The binder covers a surface of loops and short strand segments, where acidic side chains mingle with nonpolar ones, on a ricin B lectin domain-containing protein from Rhizoctonia solani.

Target sequence: MSIESGNYRITNVRFANLAFLADGDQSTPITADNNGGRDGEVWILSKQGNGKYNITNKAYQNAAWSSRPTAGQDVLVKSSGIQWDILETNNKAEYTINPYNDTDLYWSLSDNQVGTAVTLVKAATSDKKVHWKFEKA

The starting design is a 90-residue minibinder: QTLEEIYQKLDQKLNKLEREFQQGKDPDRLLIRVAFAVLYQFAQVRKLAWENGQPAPEAQDAEAALAGFSRRLQRKARRLMRQIERRIAQ

All structures and effects on binding here are computed, and none has been measured. Each round edits the baseline, the best design so far. Residues belong to the binder unless marked as the target's.

Problem 1. What does Q60->F do in the binder's loop?

Solution. Predicted affinity falls steeply, and the edit is dropped. Q60 only grazes target V114, yet with phenylalanine the binder cannot be placed reliably. The bulky ring may fit poorly beside this target loop.

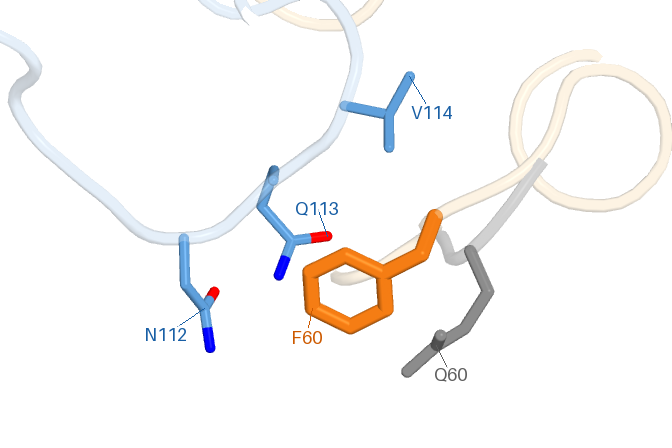
Q60->F overlaid on the baseline pose, with the old side chain gray, the new one orange, and target N112, Q113 and V114 blue. The close-ups each come from a single predicted structure, whose polar contacts are dashed; the description keeps to bonds found in a majority of the models.

Problem 2. How does F42->L in helix 2 fare?

Solution. Predicted affinity rises sharply, and L42 enters the baseline. Neither side chain makes lasting contact with the target, but R46 gains a hydrogen bond to target T116. The benefit may be indirect, through the binder's own packing.

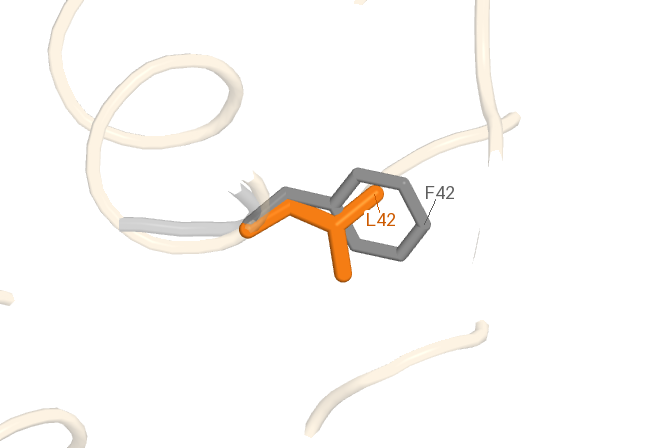
F42->L, with no target residue near enough to draw.

Problem 3. What follows from R46->E in helix 2?

Solution. The edit is predicted to be strongly deleterious, so R46 stays. Arginine forms a salt bridge with target D111, rests against target Q113 and hydrogen-bonds to target T116. The glutamate variant has no dependable pose, plausibly because it puts one negative charge against another.

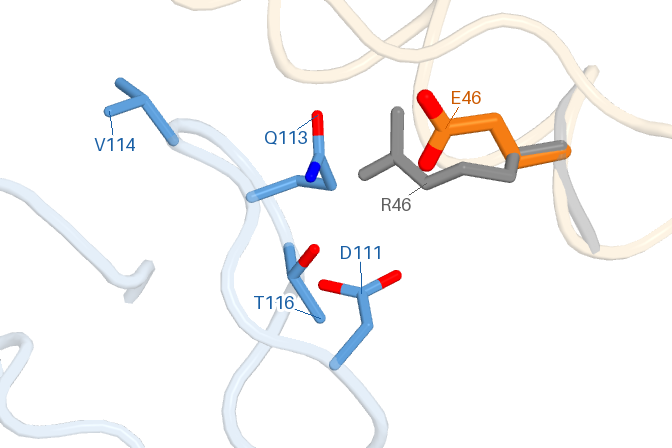
R46->E overlaid on the baseline pose, beside target D111, Q113 and T116.

Problem 4. What happens with Y40->V and R46->K, both in helix 2?

Solution. Predicted affinity falls a long way, and neither edit is kept. Y40 lies against target P29 and hydrogen-bonds to target D74, whereas the variant finds no convincing placement. Valine lacks tyrosine's reach and hydroxyl, and lysine keeps the charge near target D111 but has less hydrogen-bonding capacity than arginine. Either could be responsible.

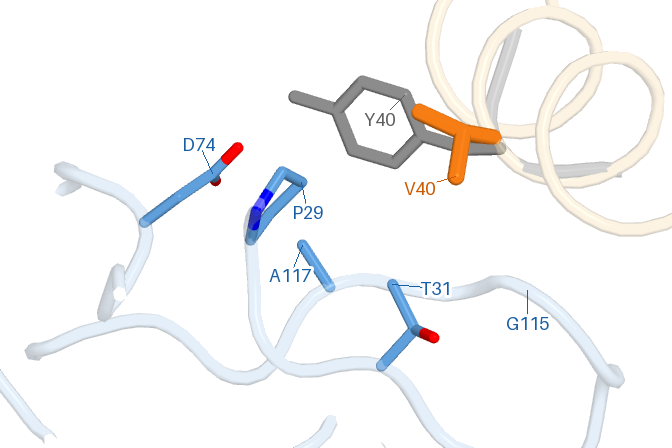
Y40->V overlaid on the baseline pose, near target P29, T31 and D74.

Problem 5. How do K13->E and K16->R in helix 1 affect the design?

Solution. The pair is predicted to be highly deleterious and is discarded. K13 forms salt bridges with target D23 and D25, and K16 with target D25; the variant's position is uncertain. Repulsion of E13 by these aspartates is a likely cause, though the edits are not separated.

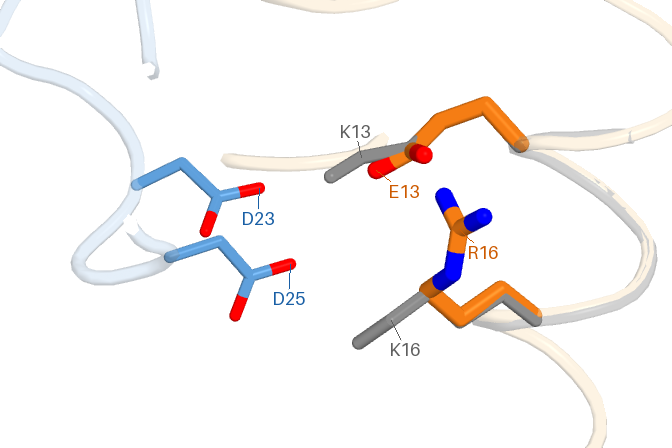
K13->E and K16->R overlaid on the baseline pose, with target D23 and D25.

Problem 6. What comes of W50->R in helix 2 with D61->T in the loop?

Solution. Predicted affinity rises, and both edits join the baseline. W50 has no stable target contact, while R50 lies against target D111 in a salt bridge. Position 61 stays unengaged, but neighbouring Q60 now meets target Q113 and hydrogen-bonds to the backbone of target V114. The new charge pair, a better-seated loop or both could account for the gain.

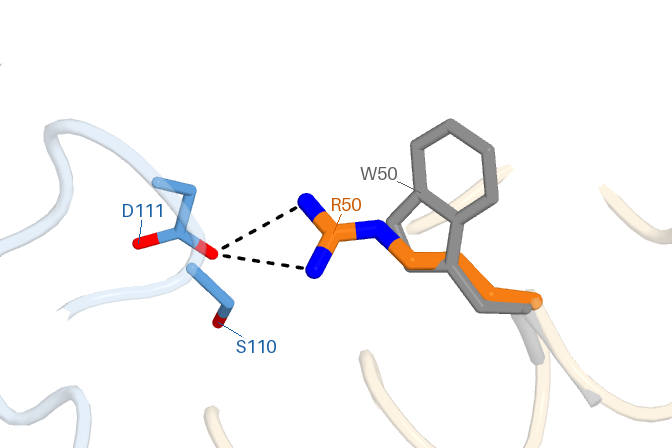
W50->R beside target S110 and D111.

Problem 7. What is the effect of A35->K in helix 2?

Solution. It is predicted to be beneficial and is carried forward. Neither residue engages the target steadily, so any effect seems indirect. R29 gains a salt bridge to target D39, F36 trades target D23 and T28 for target F20 and D33, and I32 loses touch with target A22.

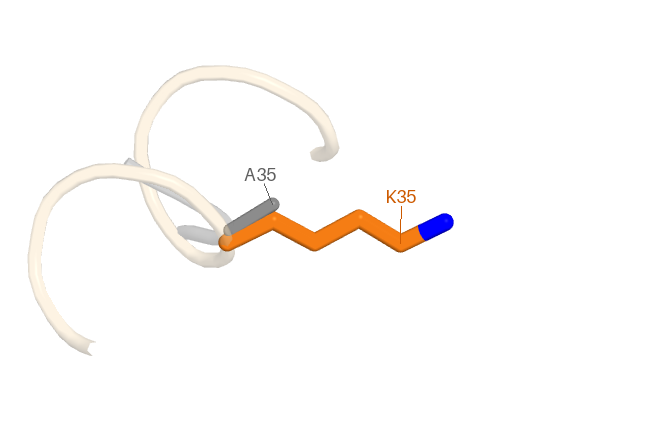
A35->K, with no target residue within drawing range.

Problem 8. How does the design respond to F36->I in helix 2 with A59->R in the loop?

Solution. Predicted affinity falls sharply, and the baseline stands. F36 spans target F20, A22, D33, V114 and G115, but isoleucine reaches only target F20 and A22. Binder A59 makes a backbone hydrogen bond to target Q113; R59 instead leans on that residue, pairs with target D111, and hydrogen-bonds to target T116 and the target V114 backbone. R46 meanwhile loses its partners. Reduced packing and competition between the arginines are both plausible causes.

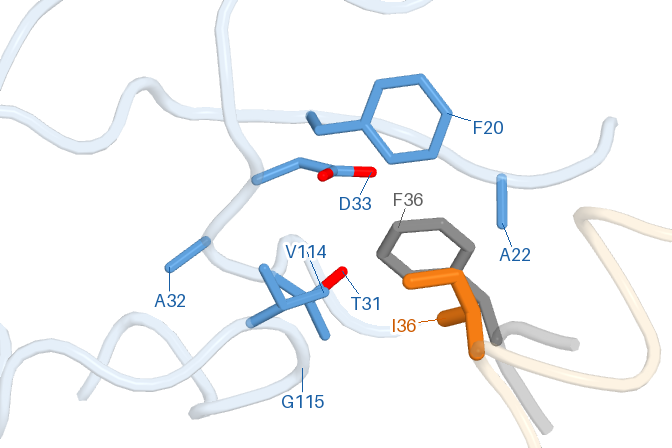
F36->I among target F20, A22, D33, V114 and G115.

Problem 9. What does Q60->A do in the loop?

Solution. The edit is predicted to be neutral and is not adopted. Alanine gives up glutamine's hydrogen bonds to the backbone of target N112 and V114 and its contact with target Q113, and L39 parts from target V114. These contacts apparently add little, suggesting that phenylalanine's trouble in round 1 lies in the ring itself.

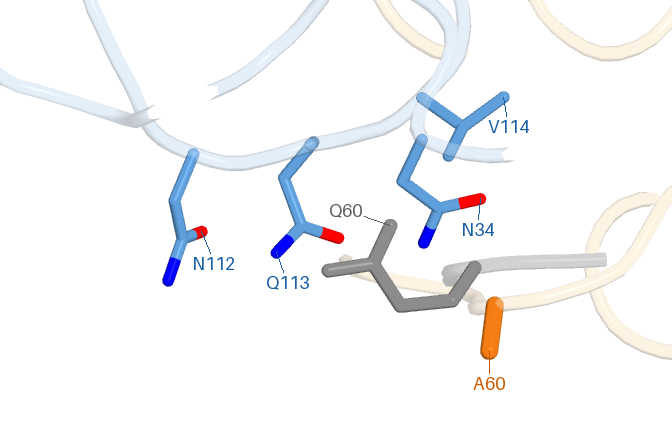
Q60->A near target N112, Q113 and V114.

Problem 10. How does R33->L in helix 2 fare?

Solution. A large fall in predicted affinity keeps R33 in place. Leucine still touches target D23 but cannot form arginine's salt bridges with target D23 and D25. R29 also loses its bridge to target D39. This acidic patch appears to need charge as well as packing.

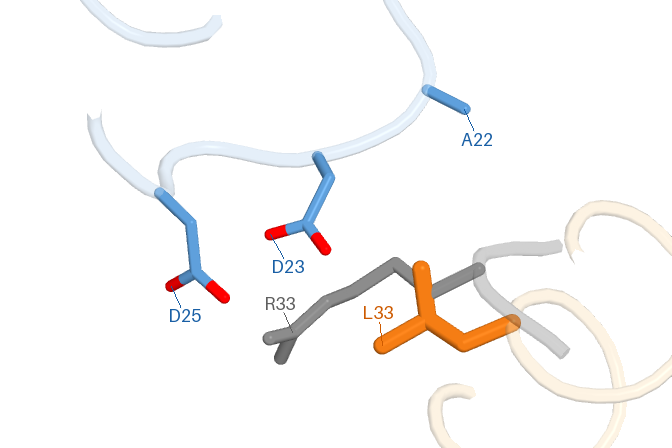
R33->L facing target A22, D23 and D25.

Problem 11. What follows from R46->Y in helix 2?

Solution. Tyrosine is predicted to be strongly deleterious and is rejected. It lies against target D111 and Q113 without arginine's salt bridge or its hydrogen bond to target T116, and the bridge from R50 to target D111 also disappears. Filling the space seems a poor substitute for pairing the charge.

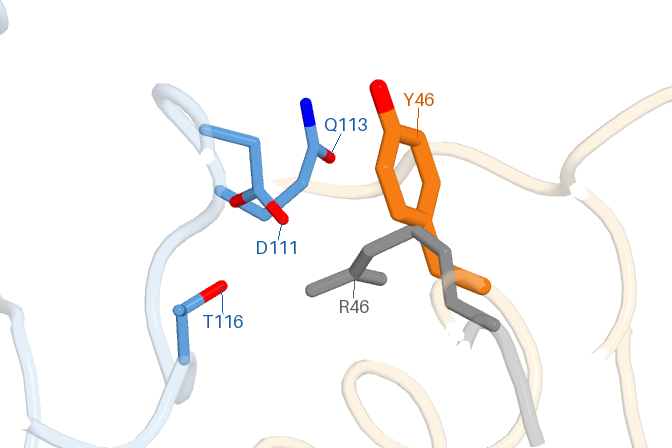
R46->Y with target D111, Q113 and T116.

Problem 12. What happens with L39->Y and R46->N in helix 2?

Solution. Predicted affinity falls, so the baseline is unchanged. Y39 touches target V114, as leucine does. N46 hydrogen-bonds to target Q113 but lacks arginine's links to target D111 and T116, and Q60 lets go of the same target loop. The lost charge is a reasonable suspect, although Y39 may contribute.

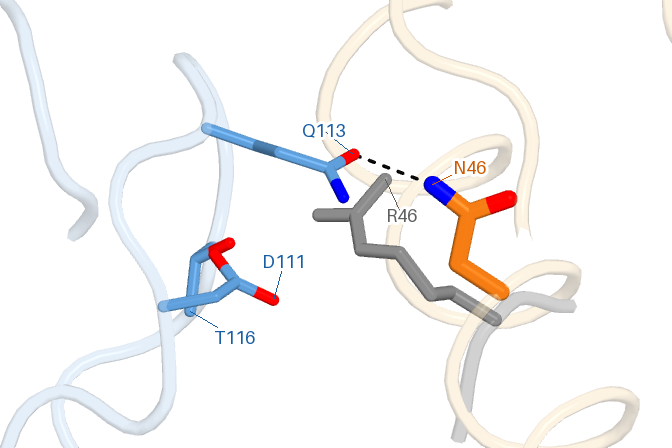
R46->N beside target D111, Q113 and T116.

Problem 13. What is the effect of R29->P in helix 2?

Solution. Predicted affinity falls heavily, and R29 is retained. Arginine pairs with target D39 and rests on target Y60, while the proline variant yields no trustworthy pose. Proline removes the charge and may also distort the helix.

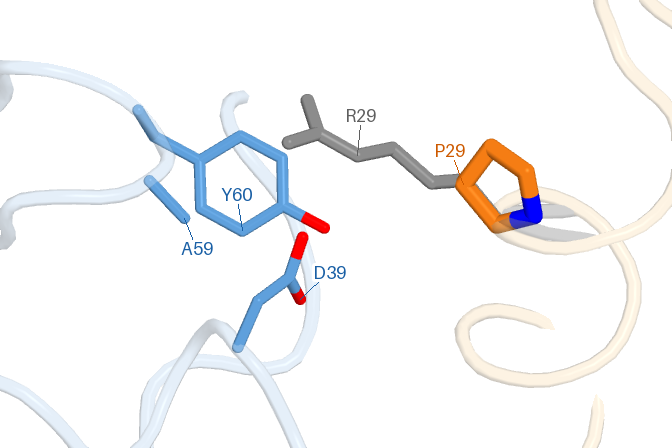
R29->P overlaid on the baseline pose, near target D39, A59 and Y60.

Problem 14. How does I32->E in helix 2 affect the design?

Solution. It is predicted to be deleterious and is left out. Glutamate keeps isoleucine's contact with target F20 and adds a salt bridge to target R38, while F36 loses target G115. Holding a carboxylate against an aromatic ring may cost more than the bridge repays.

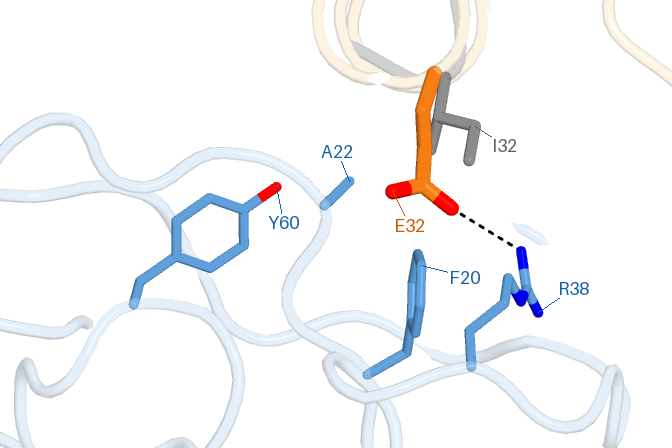
I32->E with target F20, A22, R38 and Y60.

Problem 15. What comes of K13->R in helix 1 with F36->L in helix 2?

Solution. Predicted affinity falls steeply, and both edits are dropped. R13 preserves the salt bridges to target D23 and D25. L36, like isoleucine earlier, keeps target F20 and A22 but misses target D33, V114 and G115. This points toward the lost ring, though no round edits F36 alone.

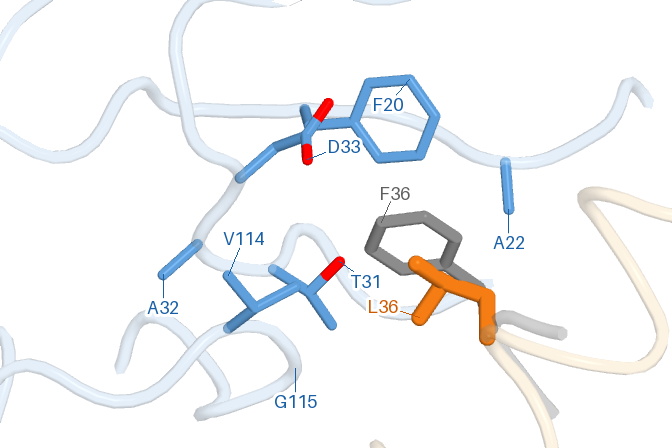
F36->L among target F20, A22, D33, V114 and G115.

Problem 16. What does E58->Y do in the loop?

Solution. Predicted affinity holds about level, and E58 stays. Either side chain rests against target Q113, a contact that seems to tolerate quite different chemistry.

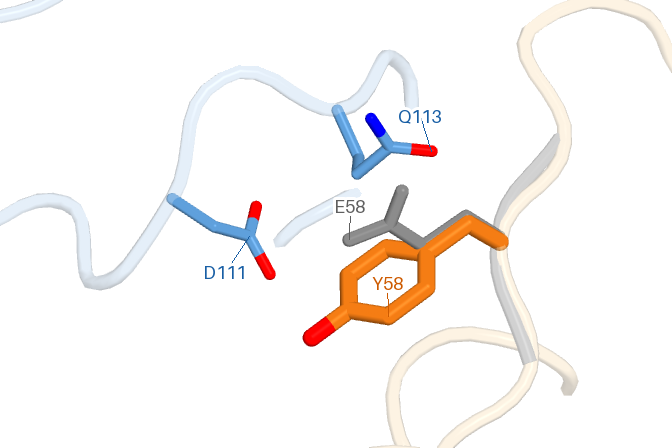
E58->Y near target D111 and Q113.

Problem 17. How does K13->W in helix 1 fare?

Solution. The edit is predicted to be deleterious, so K13 remains. Tryptophan forfeits the salt bridges to target D23 and D25 and finds no lasting contact of its own, which supports a role for positive charge here.

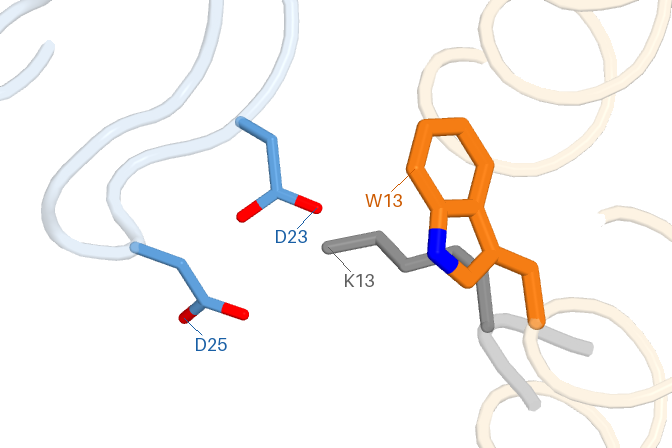
K13->W beside target D23 and D25.

The best design emerges from round 7 and carries A35->K, F42->L, W50->R and D61->T. Its modelled interface is confident, and its predicted affinity is far above that of the start.

Final sequence: QTLEEIYQKLDQKLNKLEREFQQGKDPDRLLIRVKFAVLYQLAQVRKLARENGQPAPEAQTAEAALAGFSRRLQRKARRLMRQIERRIAQ

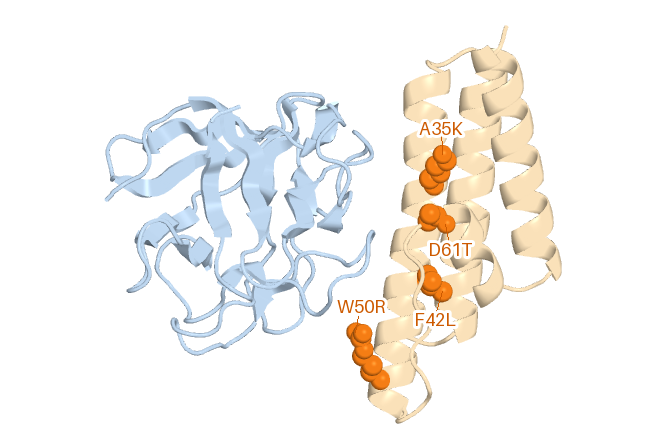
The final complex, with the target pale blue, the binder pale orange and side chains that differ from the start as orange spheres.

The predictions favor positive side chains facing the target's aspartates: K13, K16 and R33 at target D23 and D25, R29 at target D39, and R46 and R50 at target D111. Single edits support K13, R29, R33 and R46 most directly. Between these charges, the preferred design sets nonpolar I32 and aromatic F36 on target F20, and Y40 against target P29 and D74, though the evidence for F36 and Y40 comes from paired edits. L42 and K35 are favored despite lacking steady target contact.

Loop position 58 accepts tyrosine, and position 60 accepts alanine but disfavors phenylalanine. The predictions also argue against removing or reversing the key positive charges, placing proline at 29 or glutamate at 32, and probably against shrinking F36 or adding an arginine that competes with R46.